Fitting a nanobody to dihydroneopterin aldolase

A glutamate sits on a helical face of bacterial 7,8-dihydroneopterin aldolase, placing a negative charge beside a patch of alanines and leucines. This was the target site for a 117-residue nanobody. All structures and binding effects described here were computed rather than measured.

Target sequence: MQNFDLLHVRQIRAYGYTGLLPEERRLGQWFEVDLSLWLDLAPAAASDVIAETFDYVQAVTAVQELIQTQSFQLIETLAEAIAQLSLADPRIQQVRVQLTKLTPPIANFSGCVTVELTRSPASSHPSGNSRYLERVQPS

Starting nanobody: QVQLQESGGGLVQAGGSLRLSCAASGSVSDFLFAGWYRQAPGKQRELVAVILGGRTYYADSVKGRFTISRDNAKNTVYLQMDSLRPEDTAVYYCNAVFIRDLTKHYWGQGTQVTVSS

This is the structural model for those sequences.
Amino acid sequence: MQNFDLLHVRQIRAYGYTGLLPEERRLGQWFEVDLSLWLDLAPAAASDVIAETFDYVQAVTAVQELIQTQSFQLIETLAEAIAQLSLADPRIQQVRVQLTKLTPPIANFSGCVTVELTRSPASSHPSGNSRYLERVQPS
Amino acid sequence: QVQLQESGGGLVQAGGSLRLSCAASGSVSDFLFAGWYRQAPGKQRELVAVILGGRTYYADSVKGRFTISRDNAKNTVYLQMDSLRPEDTAVYYCNAVFIRDLTKHYWGQGTQVTVSS
Repeated sequence: MQNFDLLHVRQIRAYGYTGLLPEERRLGQWFEVDLSLWLDLAPAAASDVIAETFDYVQAVTAVQELIQTQSFQLIETLAEAIAQLSLADPRIQQVRVQLTKLTPPIANFSGCVTVELTRSPASSHPSGNSRYLERVQPS
Repeated sequence: QVQLQESGGGLVQAGGSLRLSCAASGSVSDFLFAGWYRQAPGKQRELVAVILGGRTYYADSVKGRFTISRDNAKNTVYLQMDSLRPEDTAVYYCNAVFIRDLTKHYWGQGTQVTVSS
């Protein structure tokens, strides 16, 4: 059984213009993203070297940039883009994206709307997504 | 149909520079994001750099030495590689995701970079 560790990056907030209604795309609103990233944390933990860690600072700023600069009609589409961006780092074996529209324009509704999706790297390309990763032994 | 073609690889001495290009052809729209990856023999493919909107992101191993950029008019992404080291020797691949097809990653065939000591 392959066991990967988890890194959570919670409450990534950015102002964005994704929405079905024209006023949403014109005026914008706050979005919140929670990422769950499956990867092997052992190399970073064993070495205490910055180069071995997943750079979650860059991940936060990249997700914020994507929310701020892209305007889709559907939050499902925005969540998919966030997932594909997260999978750009081949150390990430799986990502779960929870994308929340914090103040949806729904009359008499004070809650939020969250879409959650989970994605893994494509396995059909010759570029090595199908190759074994050997878990590094702790030392 | 979209195709990515890398160019600019070759043999260079340590401390030297190369500029890689990745040209997109076909009926392409704007990149959502594009990136460069490398794979040395016997190693896993690793992310080198990503360009998304107005921002650039780098692996720690190349920060300060490599610069990713793009020319939207030519649908081309570049990787300027300076202060090259023997450990930069690898096949370099470009990758792109386009706004109009978010679920499809396009890959080039790769270009060899060899850095001699």

Numbering runs sequentially along each chain, not by antibody convention. That glutamate, target E65, began in a salt bridge with binder R55 in CDR2. The binder's CDR1 covered target A81, L85 and A88, while CDR3 reached target E80 and Q84. Each variant was built from the best design so far, the baseline, and compared with it.

For the L52S variant, predicted binding deteriorated sharply. The CDR2 leucine had rested against target A62, E65 and L85, and with serine no reliable pose emerged. A small polar side chain probably left this largely nonpolar spot poorly covered.

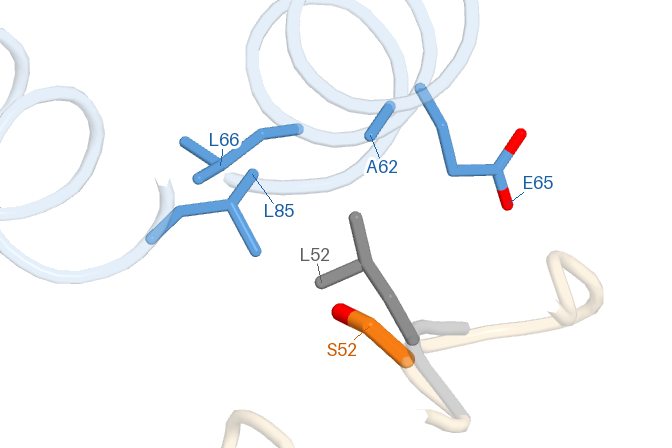
L52S on the earlier pose, with the old side chain gray, the new one orange, and target A62, E65, L66 and L85 blue. Dashes in these pictures mark polar contacts in a single prediction; the discussion ignores those that don't recur across predictions.

Next came F33L+Y58D+L102E, modelled as a much looser binder with no settled position. Binder F33 had covered target Q84, L85 and A88, binder Y58 had hydrogen-bonded through its backbone to target Q58, and binder L102 had touched target A81. Losing the F33 ring or putting an acid near target E80 could each have hurt.

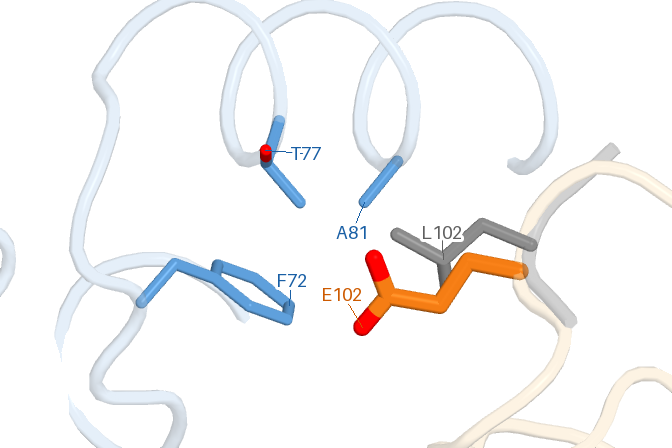
L102E laid onto the earlier pose, beside target F72, T77 and A81.

Relative to the baseline, K104R left the computed interaction about as strong. Neither lysine nor arginine at this CDR3 position made lasting contact with the target, and both carry a positive charge. The edit was not kept.

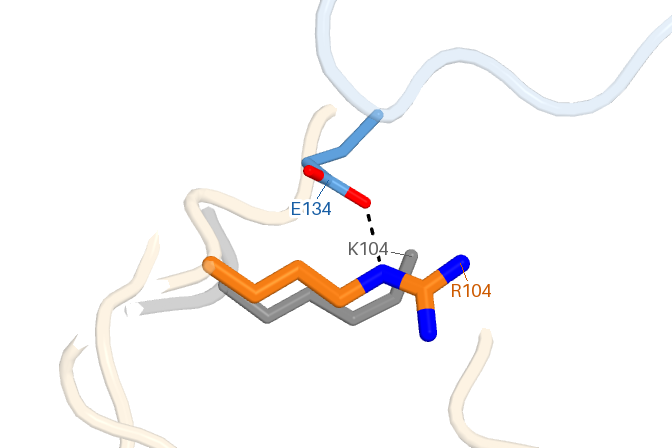
K104R, shown with target E134.

The F33Y+Y58L+T103Y variant's predicted binding fell far below the baseline's, and its placement was uncertain. It added a hydroxyl to the ring facing target L85 and A88, replaced the residue whose backbone bonded to target Q58, and enlarged the one against target E80. Crowding was plausible, though no single edit could be blamed.

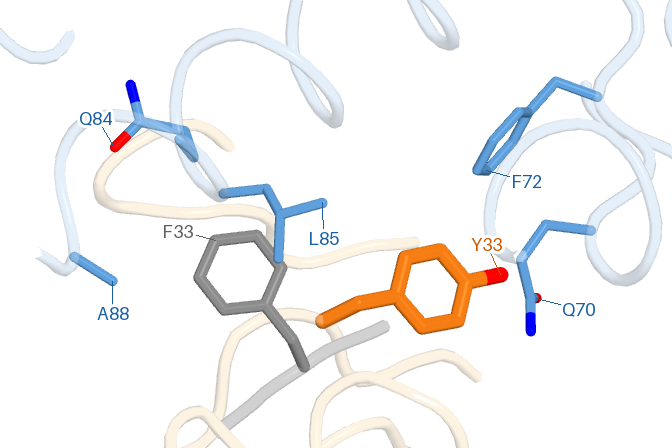
F33Y among target Q70, F72, Q84, L85 and A88.

With L32W+F33N+Y57N, binding was expected to deteriorate greatly. Binder L32, which had fitted against target Q70 and A81, became much bulkier. Small amides replaced both the F33 ring and binder Y57, which had lain along target Q58, T61 and A62. Losing so much flat packing surface may explain why no dependable pose remained.

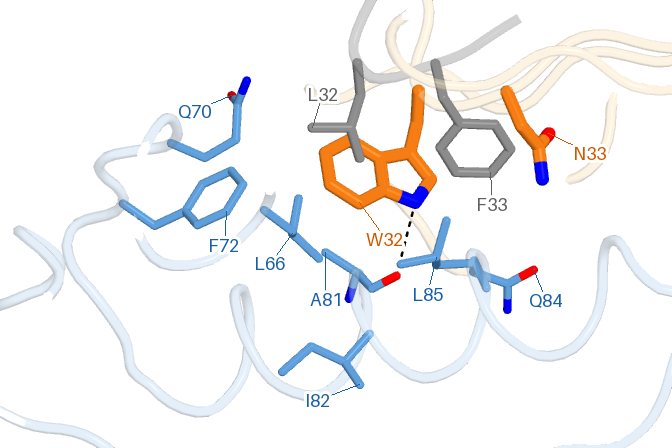
L32W and F33N, with target residues including Q70, A81, Q84 and L85.

G54W+Y57F+Y58K gave a looser predicted binder than the baseline. Binder G54's backbone had hydrogen-bonded to target E65, which the tryptophan only grazed. Binder F57 kept the ring's packing but lost the bond to target A62's backbone, while binder K58 retained the backbone bond to target Q58. The pose shifted, and new contacts with target L66 and T61 apparently did not compensate.

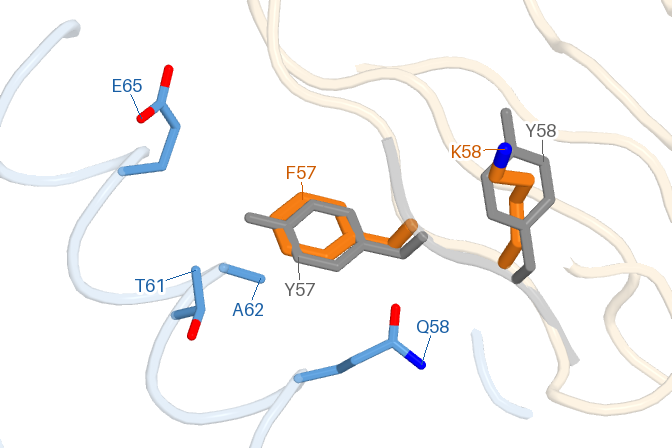
Y57F and Y58K beside target Q58, T61, A62 and E65.

Y57I+I99Q+L102R made the modelled interaction far weaker, leaving no convincing pose. Binder I99 had only brushed target Q70, so the likelier causes were the missing ring along target T61 and A62 and a charged arginine where leucine had met target A81.

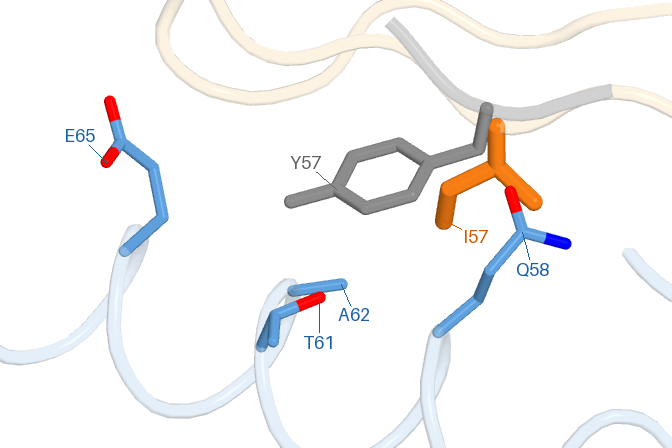
Y57I laid onto the earlier pose, near target Q58, T61, A62 and E65.

The L52P+G54P+R55L variant's predicted binding roughly matched the baseline's, in a different pose. Binder positions 54 and 55 gave up their bonds to target E65. Instead, P54 nestled against target F54, A59, L85 and S86, and L55 against target F54, D55 and Q58. Binder P52 scarcely reached target L85, and binder Y37 lost its hydrogen bond to target A88's backbone. Gains and losses seemed to cancel, and the starting design remained the baseline.

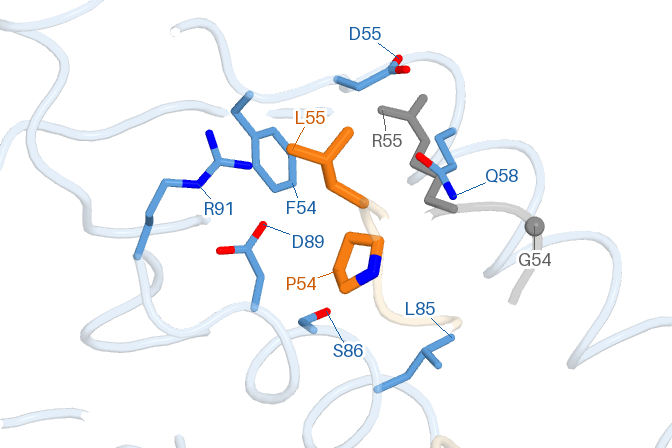
G54P and R55L, with the old binder laid onto the new pose near target F54, D55, Q58, L85 and S86.

For G53S, predicted binding improved. Glycine had hardly touched target E65, whereas serine hydrogen-bonded to it. Binder Y57 and the backbone of binder R55 also gained hydrogen bonds to that glutamate, although the R55 salt bridge was lost. A carboxylate can accept several hydrogen bonds at once, which probably made the trade worthwhile. G53S joined the baseline.

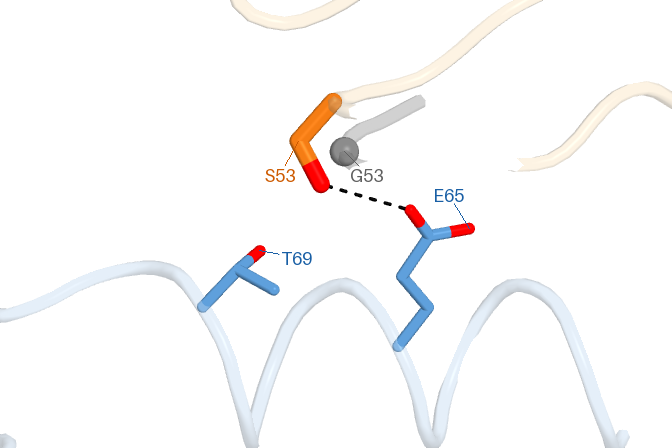
G53S beside target E65 and T69.

F33Y was then tried alone and gave a much looser binder in the prediction. Phenylalanine had sat against target Q84, L85 and A88, but with tyrosine the nanobody could not be placed reliably. The only addition was a hydroxyl, suggesting that this spot lacked either room or a hydrogen-bonding partner for it.

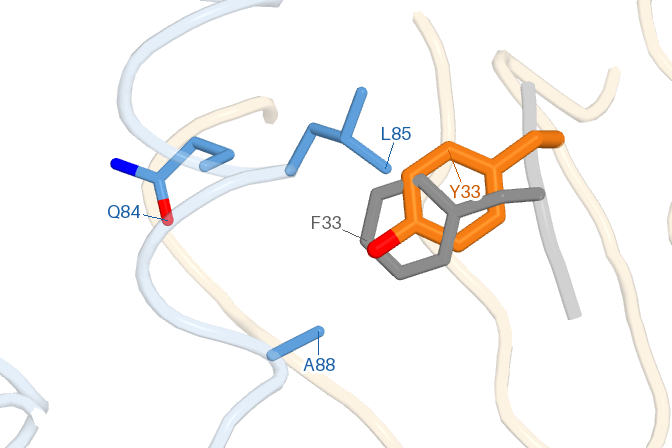
F33Y with target Q84, L85 and A88.

Relative to the baseline, V50Y+Y57K+H105S made the computed interaction far weaker, with no clear pose. Binder V50 had just reached target L85, and tyrosine may have been too large there. The other edits removed the Y57 ring, with its bonds to target T61, A62 and E65, and the histidine that had bonded to target Q84. Their effects could not be separated.

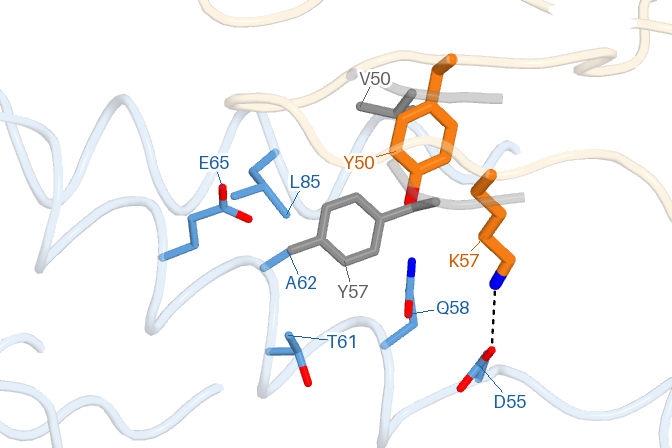
Y57K and V50Y, with target residues including Q58, A62, E65 and L85.

The Y57G variant's modelled binding fell well short of the baseline's. Tyrosine had stretched across target Q58, T61 and A62, and without it no trustworthy pose appeared. Glycine offers no side chain and makes a loop more flexible, and either effect could explain the large loss.

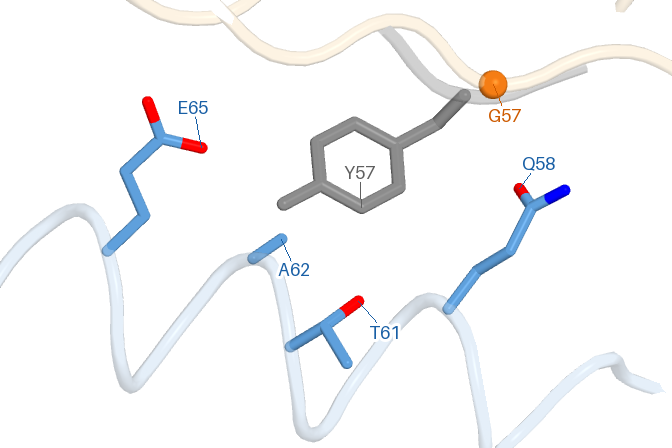
Y57G facing target Q58, T61, A62 and E65.

For Y57R, predicted binding deteriorated severely, and the pose was again unresolved. Arginine could in principle pair with target E65, as tyrosine's hydroxyl had. Yet a flexible charged chain was apparently no substitute for a rigid ring lying along the helix.

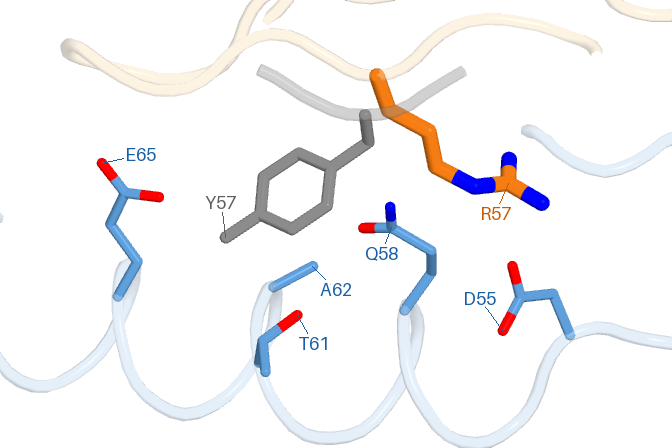
Y57R with target D55, Q58, T61, A62 and E65.

Y57F+F98R+K104R produced a tighter predicted binder than the baseline. Binder F57 lost tyrosine's hydrogen bonds but still covered target Q58, T61 and A62. As the pose shifted, binder S53 leaned on target E65 and moved its hydrogen bond to target Q70. Binder G54 and R55 lost their backbone bonds to the glutamate, and R55 gained contact with target T61.

In CDR3, position 98 had no stable target contact before or after, and R104 only skimmed target R131 and Y132. The contacts did not reveal which edit helped, especially since K104R had earlier been neutral and Y57F part of a poorer variant. All three were carried forward.

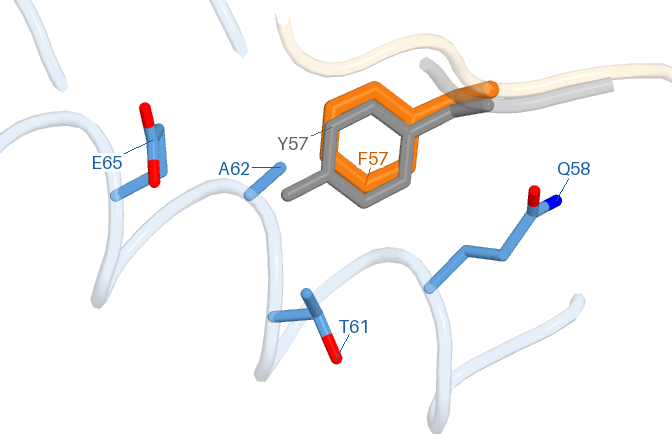
Y57F against target Q58, T61, A62 and E65.

Against this baseline, F33V+F57D+I99L made the expected interaction much weaker and the placement unreliable. Binder I99 had only light contact with target Q70 and F72, so losing both rings probably mattered more. Aspartate at binder position 57 may also have been repelled by target E65.

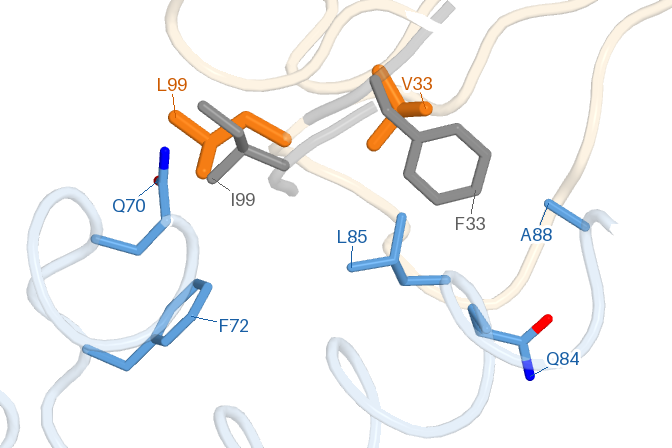
F33V and I99L on the earlier pose, near target Q70, F72, Q84, L85 and A88.

The L102W variant's predicted binding underperformed the baseline's by a wide margin. The CDR3 leucine had tucked against target T77, E80 and A81, while tryptophan yielded no well-defined pose. Both are hydrophobic, so size or shape was the likely problem.

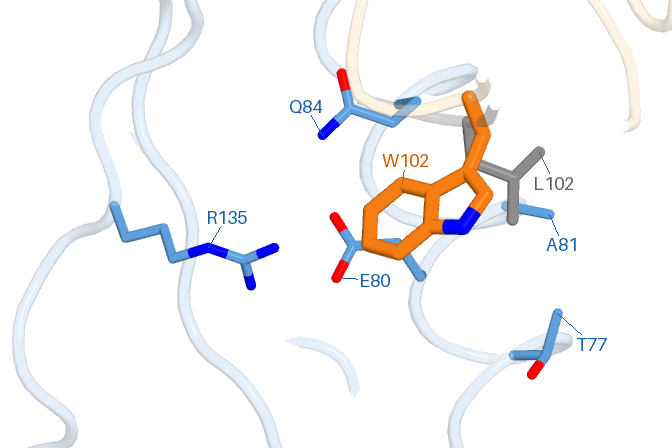
L102W on the earlier pose, near target T77, E80, A81, Q84 and R135.

The best design overall was G53S+Y57F+F98R+K104R, predicted to bind far better than the starting nanobody, with a confidently modelled interface.

Final sequence: QVQLQESGGGLVQAGGSLRLSCAASGSVSDFLFAGWYRQAPGKQRELVAVILSGRTFYADSVKGRFTISRDNAKNTVYLQMDSLRPEDTAVYYCNAVRIRDLTRHYWGQGTQVTVSS

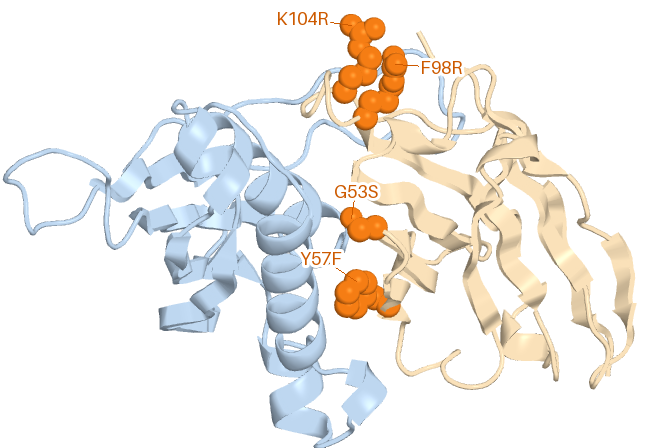
The final complex, with the target pale blue, the binder pale orange and the side chains changed from the start as orange spheres.

The predictions favor a binder that lays two aromatic rings on this target's helices. Binder position 33 suits phenylalanine over target Q84, L85 and A88, where even tyrosine was costly. Position 57 accepts phenylalanine or tyrosine along target Q58, T61 and A62, but not glycine or arginine. Leucines at binder positions 32, 52 and 102 fill out the packing, though L32 was never edited alone.

Around that core, the predictions favor a small hydrogen-bonding side chain, serine, at binder position 53, within reach of target E65, T69 and Q70. The final model also pairs binder R55 with target E65, binder K63 with target D55 and binder H105 with target Q84, although none was tested in isolation. The changes to avoid are removing either ring, adding a hydroxyl at position 33, shrinking L52 to serine and enlarging L102 to tryptophan.